# Reshaping a minibinder against an HxlR family regulator

The surface this binder covered was mostly helical, with leucines, valines and phenylalanines set among polar side chains and short loops. It belonged to an HxlR family transcriptional regulator from Actinomycetes, and the binder was an 82-residue miniprotein. All structures were generated by a model, and all effects on binding were predicted from them rather than measured.

Target sequence: MPQPTSFEFDAFSALCPSQSALRDLTGRWAPLVLIALDDGLTRFGEIYRRIGGSSERMIAQTLRTLEADGFVERSIENGRPAYALTDGGRAVAASFRGLINTLYAHLGTQPQA

Starting binder: QDAIEELLAIFNDLFFGNGAADEDDGGAFMAAYRFVLRLEKEVEDPELAKYVEALKEAFEEVLKTMEKVIEEIFGIKFKKNQ

Computed backbone of the complex, before any changes:
């Protein structure tokens, strides 16, 4: 029987950074934020507008969480925050893009209902 | 055909789901992956089966990449072997 590597720690250990990071990457908004950054957007407003279906509060929280986990870097440019992917964030974003491309490749050839 | 529409609904829920805009619905990615695994067992149409297999492989590549990156960032393997 295969054992999950980090997902079945007891509830008190649920704040382990590695387990938390996996949950953070598989949340609803993190994949979209990572893809927006991979597209070259660097500003909160651009990212929020690209995603469209979230609140400002949730996008801001997602960016802070991804920064804390090591997937996103935050810097200050001309007194304003700027966001960029780390090497790890870029690798994850590329894998999400591959998943989306797989979906579109097959859907792009199907008749629409 | 109907399975493709179900897949579209799952991906819409994954990326644009029914939750409130100010919530982060954890576990949606894994639910989508589990649905793809179930569909793989039920699909009879050969063309749809190829699509489902390709999607399964894409989900697995995401998971492998996540595991690798998380191990690199957090040092999960404290007994680091070279």
């Amino acid at each position: 029987m295969p054992q999950p590597t980090s997902f079945e720690f007891d509830a008190f250990s649920a704040l382990c950074p590695s387990q938390s990071a996996l949950r953070d990457l598989t949340g609803r908004w993190a994949p979209l934020v990572l893809i927006a950054l991979d597209d070259g957007l660097t500003r909160f407003g651009e990212i929020y507008r690209r995603i469209g279906g979230s609140s400002e509060r949730m996008i801001a929280q997602t960016l802070r969480t991804l920064e804390a986990d090591g997937f996103v870097e935050r810097s200050i440019e001309n007194g304003r925050p700027a966001y960029a992917l780390t090497d790890g964030g870029r690798a994850v974003a590329a894998s999400f893009r591959g998943l989306i491309n797989t979906l579109y490749a097959h859907l792009g050839t199907q008749p629409q209902a | 055909q109907d399975a493709i529409e179900e897949l579209l609904a799952i991906f819409n829920d994954l990326f644009f789901g029914n939750g409130a805009a100010d919530e982060d619905d954890g576990g949606a990615f894994m639910a989508a992956y589990r649905f793809v695994l179930r569909l793989e067992k039920e699909v009879e149409d050969p063309e749809l089966a190829k699509y489902v297999e390709a999607l399964k492989e894409a989900f697995e590549e995401v998971l492998k990449t996540m595991e690798k990156v998380i191990e690199e960032i957090f040092g999960i393997k404290f007994k680091k072997n070279q």

Each mutant was built on the working design, the best binder up to that point, and compared with it.

## The first loop and the start of helix 2

Asp22Glu, in the binder's first loop, left the modelled interaction about as strong as before. The backbone of Asp22 had hydrogen-bonded to target Arg57, whereas the glutamate found no steady partner, and binder Ala21 let go of target Ser54 and Ser55. These loop contacts seemed dispensable, and the starting binder remained the working design.

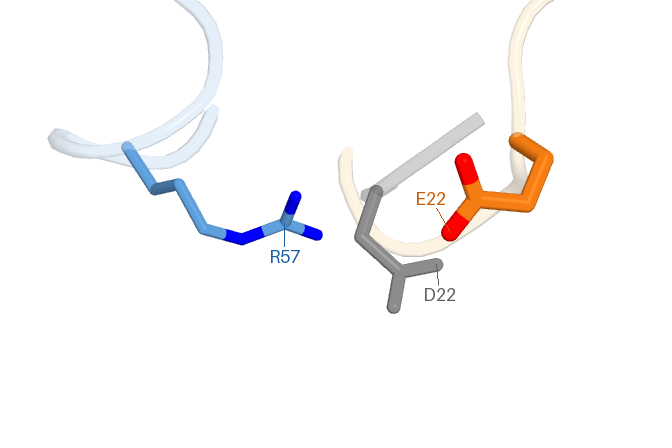
Asp22Glu near target Arg57, with the old side chain in gray, the new one in orange and target residues in blue. Each close-up shows one of several predicted models, with close polar atoms joined by dashes; a bond that most other predictions lack is treated as absent in the text.

With Gly26Phe, in helix 2, the modelled interface improved. Glycine had made no steady contact, but the phenylalanine lay against target Leu22 and Arg23, and its backbone hydrogen-bonded to target Thr26. Binder Asp25 and Phe29 gained contacts too, while Ala21 lost its own. The ring probably helped by covering exposed leucine and the hydrocarbon stem of the arginine. This mutant became the working design.

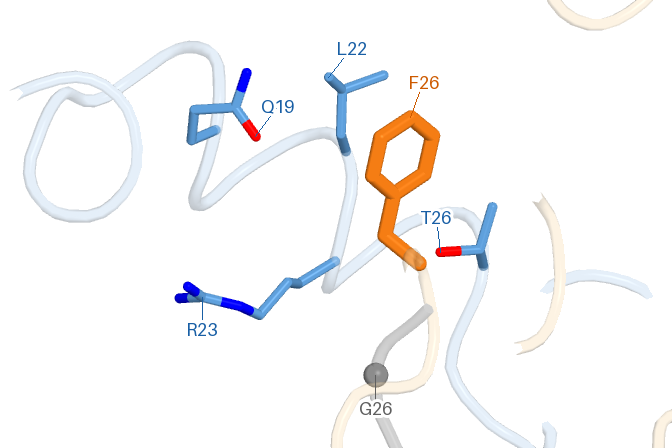
Gly26Phe beside target Gln19, Leu22, Arg23 and Thr26.

## Along helix 3

Phe16Gly, Ala54Gly and Val62Phe together made the binder far less likely to bind, by the model, and were discarded. No reliable pose emerged. Previously, loop residue Phe16 had rested on target Leu32 and Tyr104, Ala54 had grazed target Thr102, and Val62 had nestled against target Ser95, Phe96 and Leu99. A ring may have crowded the valine's site, but the glycines also removed packing and could have loosened the fold.

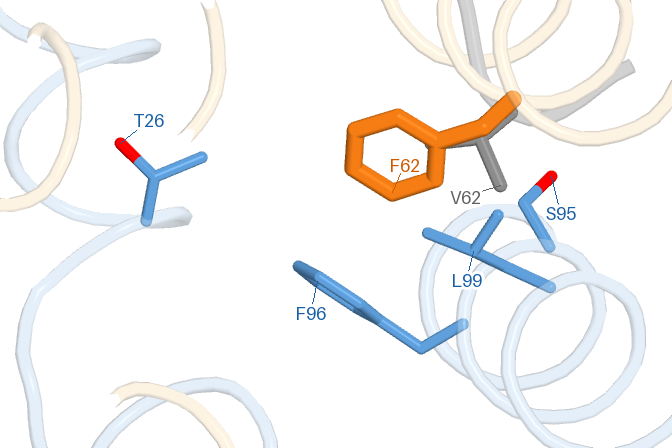
Val62Phe with target Thr26, Ser95, Phe96 and Leu99.

The modelled interaction got weaker with Ile70Phe and Ile76Met, so neither was kept. Ile70 had touched target Ser18, Ala21, Leu22 and Leu25. The phenylalanine reached target Pro17 but gave up the leucines, suggesting that a flat ring fitted less well than a branched chain. In the binder's tail, Met76 lost the isoleucine's faint contact with target Ser18.

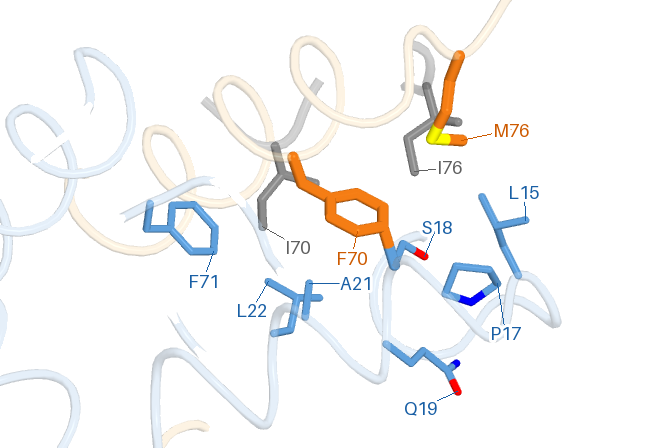
Ile70Phe and Ile76Met with target Leu15, Pro17, Ser18, Gln19, Ala21, Leu22 and Phe71.

Met66Glu with Ile73Val caused the modelled interface to deteriorate sharply. Met66 had lain on target Leu22, Leu25 and Thr26, and Ile73 on target Gly70 and Phe71, but the mutant could not be placed with confidence and was dropped. Burying a charge among leucines is costly, making the glutamate the likelier culprit, though it was not tested alone.

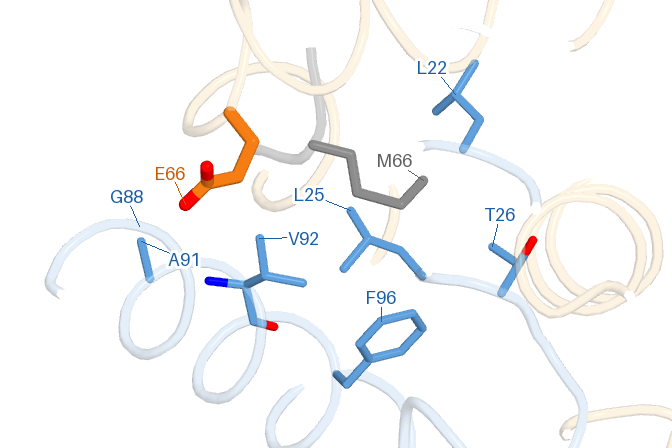
Met66Glu among target Leu22, Leu25, Thr26, Gly88, Ala91, Val92 and Phe96.

## Helices 1 and 2

After Phe26Asp and Lys80His, the binder was about as likely to bind, by the model, and the working design stood. The aspartate gave up the ring's packing on target Leu22 but formed a salt bridge with target Arg23, perhaps in compensation. In the tail, His80 lost the lysine's contact with target Phe9. The pose also shifted, restoring the contacts of binder Ala21.

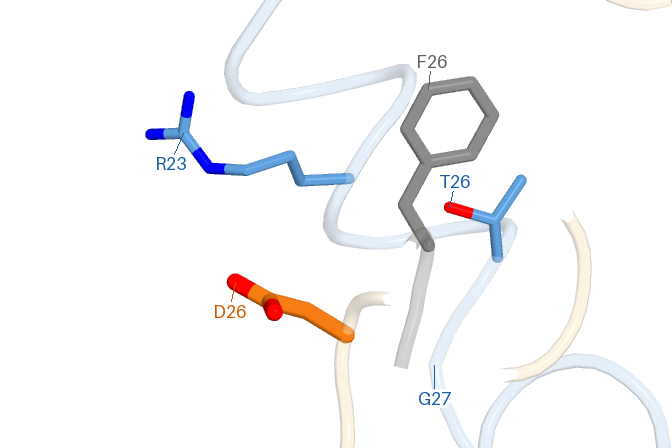
Phe26Asp beside target Arg23, Thr26 and Gly27.

Ile4Asn and Leu7Ile, both in helix 1, strengthened the modelled interaction and entered the working design. Ile4 had only brushed target Leu107, while the asparagine hydrogen-bonded to target His106. Ile7 lost the leucine's packing on target Leu103, and binder Phe16 and Tyr51 also shed contacts. The new hydrogen bond was a plausible source of the gain, but the changes were never separated.

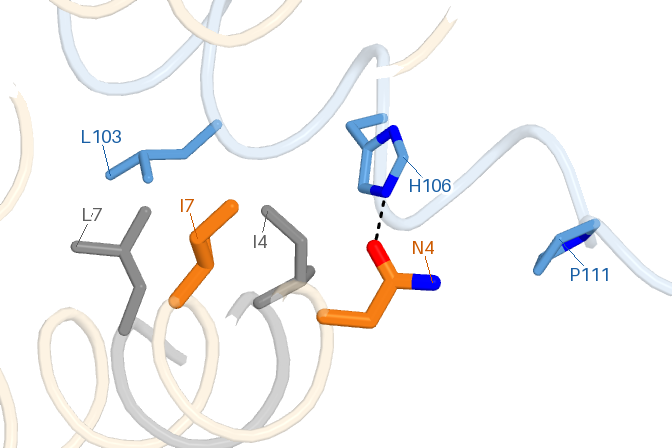
Ile4Asn and Leu7Ile near target Leu103, His106 and Pro111.

A mutant carrying Asn4Phe, Phe26Leu and Glu61Gln left the modelled interface on a par with the working design, and was set aside. Phe4 stayed against target His106, with packing in place of the hydrogen bond. Leu26 covered target Leu22, Arg23 and Thr26, so an aromatic ring did not appear essential there. Position 61, in helix 3, skimmed target Ser95 either way.

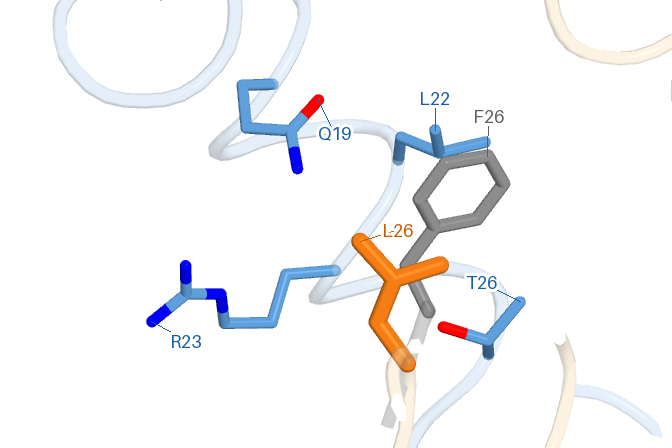
Phe26Leu with target Gln19, Leu22, Arg23 and Thr26.

## The central patch and its neighboring loop

The modelled interaction became much weaker with Asn4Gln and Met66Glu, which were not retained. Without a trustworthy pose, neither the old hydrogen bond to target His106 nor the packing on target Leu22, Leu25 and Thr26 could be traced. Glu66 had now accompanied a large loss alongside different changes, adding to the suspicion that this site needed a nonpolar side chain.

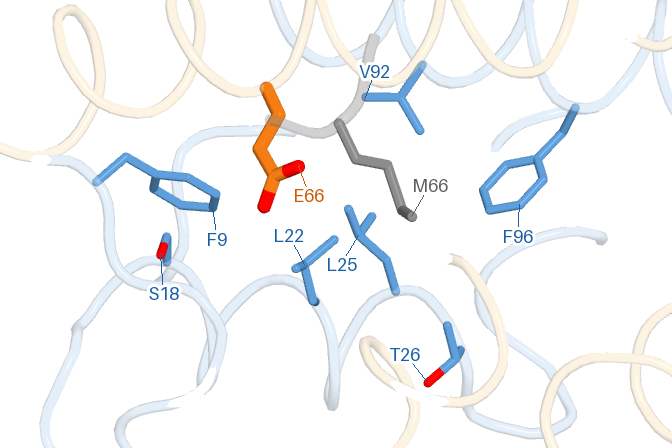
Met66Glu with target Phe9, Ser18, Leu22, Leu25, Thr26, Val92 and Phe96.

Asp24Gln made little difference to how likely the binder was to bind, by the model, and was passed over. The loop aspartate had formed a salt bridge with target Arg23, while the neutral glutamine had no steady contact. A salt bridge appeared elsewhere, between binder Arg34 and target Glu8, and may have offset the loss.

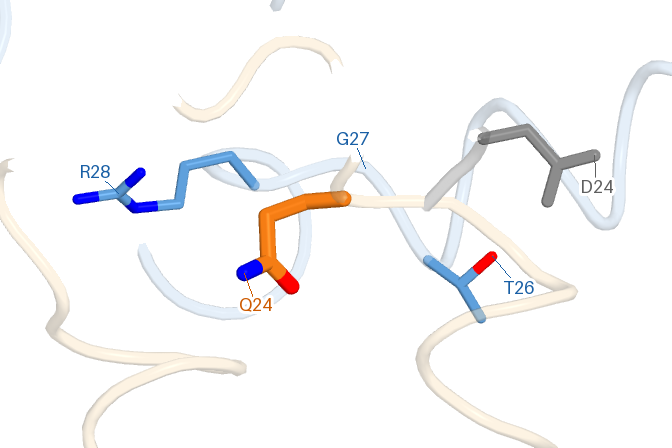
Asp24Gln near target Thr26, Gly27 and Arg28.

When Phe59Gln and Val62His were introduced in helix 3, the modelled interface deteriorated. Phe59 had packed against target Leu99, which the glutamine hardly reached. His62 hydrogen-bonded to target Ser95 and the backbone of target Phe96, but also lost Leu99. The polar bonds apparently did not repay the uncovering of that leucine, and the mutant was rejected.

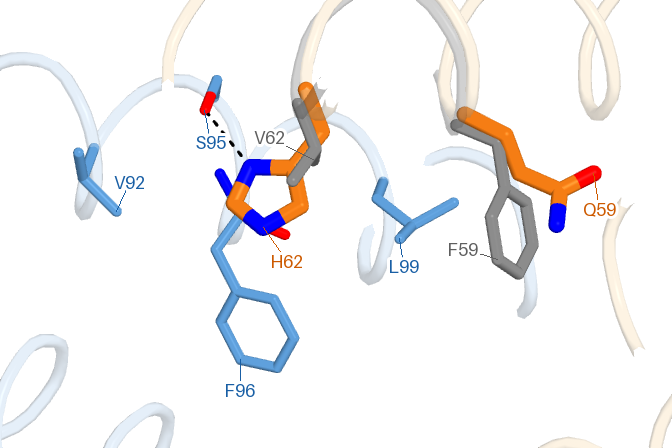
Val62His and Phe59Gln with target Val92, Ser95, Phe96 and Leu99.

Ala58Leu plus Val62Lys left the binder much less likely to bind, by the model, and went no further. Both original side chains had sat against target Leu99, and the mutant had no dependable pose. Extra bulk, a buried charge or both could have kept the helices apart.

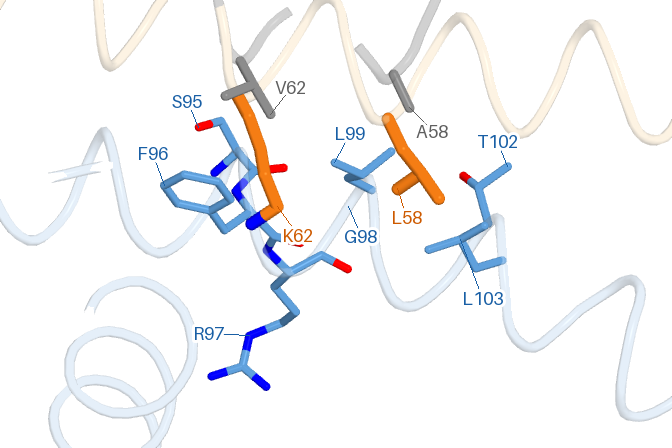
Val62Lys and Ala58Leu with target Ser95, Phe96, Arg97, Gly98, Leu99, Thr102 and Leu103.

## Around the rim

Asp25Asn, Phe35Thr and Ile76Val made the modelled interaction stronger, and all three joined the working design. In helix 2, Asn25 touched target Thr26 and Gly27 just as the aspartate had, and position 35 had no steady target contact before or after. Val76 exchanged packing on target Phe12 for a light touch on target Ser18, while binder Ile7 gained target His106. These contacts did not clearly explain the gain.

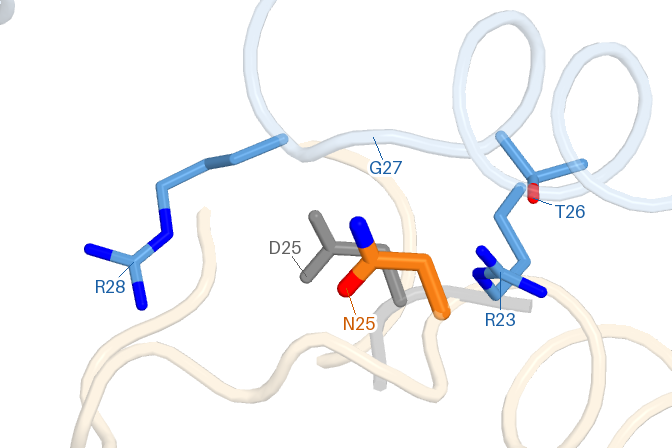
Asp25Asn beside target Arg23, Thr26, Gly27 and Arg28.

With Asn4Leu, Phe16Tyr and Phe26Glu, the modelled interface deteriorated greatly, and the changes were abandoned. Leu4 packed on target His106 without a hydrogen bond, and Tyr16, previously out of steady contact, only grazed target Arg28, Tyr104 and Gln112. Phe26 had covered target Phe9, Leu22 and Arg23, but in the shifted pose Glu26 scarcely reached Arg23. Unlike the earlier aspartate, it made no salt bridge to replace the packing.

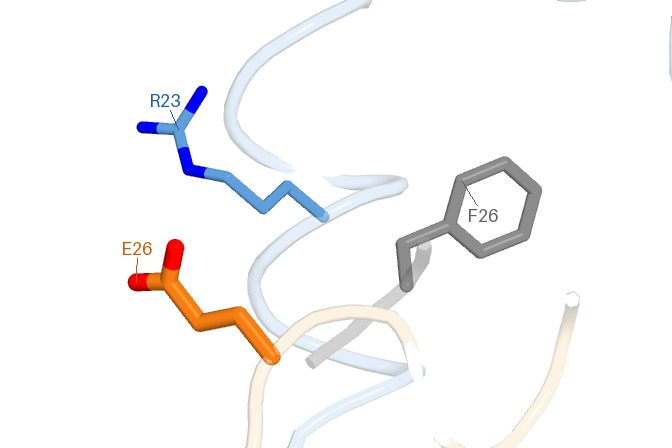
Phe26Glu near target Arg23.

Tyr51Arg and Ile73Arg, in helix 3, held the modelled interaction roughly level and were not adopted. Arg51 packed on target His106, which the tyrosine had only brushed. Arg73 lost target Phe71 but kept Gly70 and hydrogen-bonded to the backbone of target Asp69. These outlying sites probably let the charges remain near water.

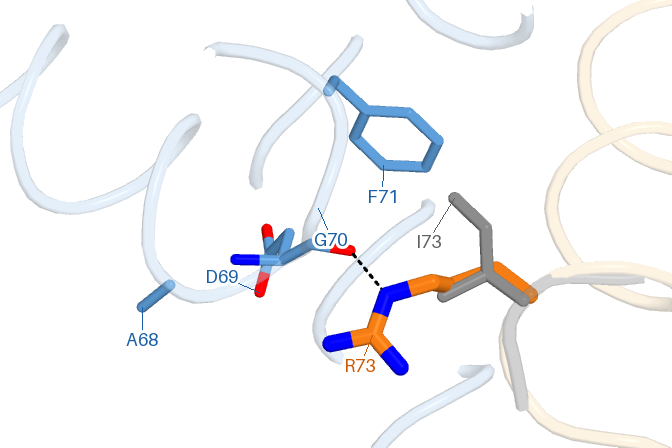
Ile73Arg with target Ala68, Asp69, Gly70 and Phe71.

Asn4Leu, Phe26Glu and Ala58Gly made the binder less likely to bind, by the model, leaving the working design unchanged. Leu4 lost the hydrogen bond to target His106, Glu26 traded the ring's broad packing for a marginal contact with target Arg23, and Gly58 barely met target Leu99, where alanine had packed. Each loss could have contributed.

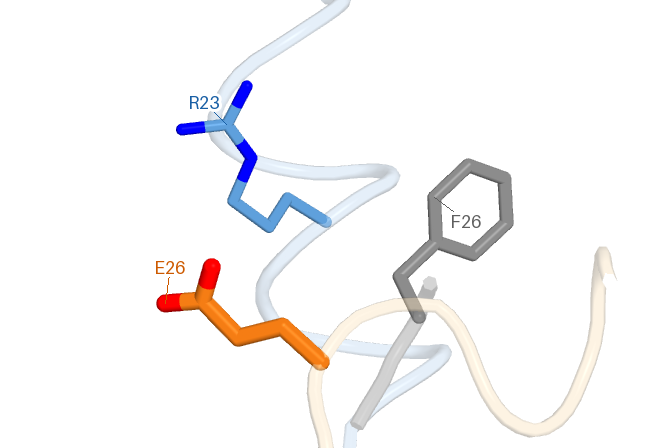
Phe26Glu alongside target Arg23.

## The interface as a whole

The best design overall carried Ile4Asn, Leu7Ile, Asp25Asn, Gly26Phe, Phe35Thr and Ile76Val. By the model, it was far more likely to bind than the starting binder, and its interface was predicted with confidence.

Final binder: QDANEEILAIFNDLFFGNGAADEDNFGAFMAAYRTVLRLEKEVEDPELAKYVEALKEAFEEVLKTMEKVIEEIFGVKFKKNQ

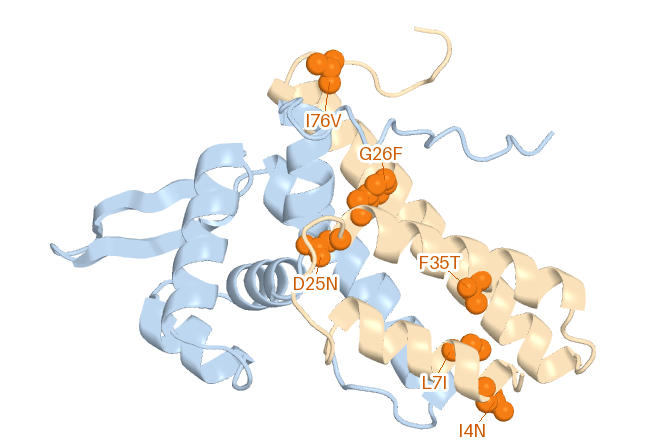
The final complex, with the target in pale blue, the binder in pale orange and side chains that differ from the start as orange spheres.

The predictions favored a closely fitting nonpolar face on binder helix 3: small Ala58, aromatic Phe59 and compact Val62 around target Leu99, with Met66 and Ile70 around target Leu22. Mutants that put charge, polarity or extra bulk into this stretch fared worse, although each carried several changes. Binder Leu8, Phe11 and Phe15, never varied, extended the nonpolar cover over target Ile100, Leu103 and Leu107.

At binder position 26, the predictions favored a side chain that engaged target Leu22 or Arg23. Phenylalanine had the clearest support, leucine and salt-bridging aspartate were tolerated in combinations, and glycine and glutamate looked best avoided. Position 4 suited a partner for target His106, such as hydrogen-bonding asparagine. Polar and charged changes were better tolerated at the edges, including binder positions 22, 24, 51 and 73, than in the nonpolar center.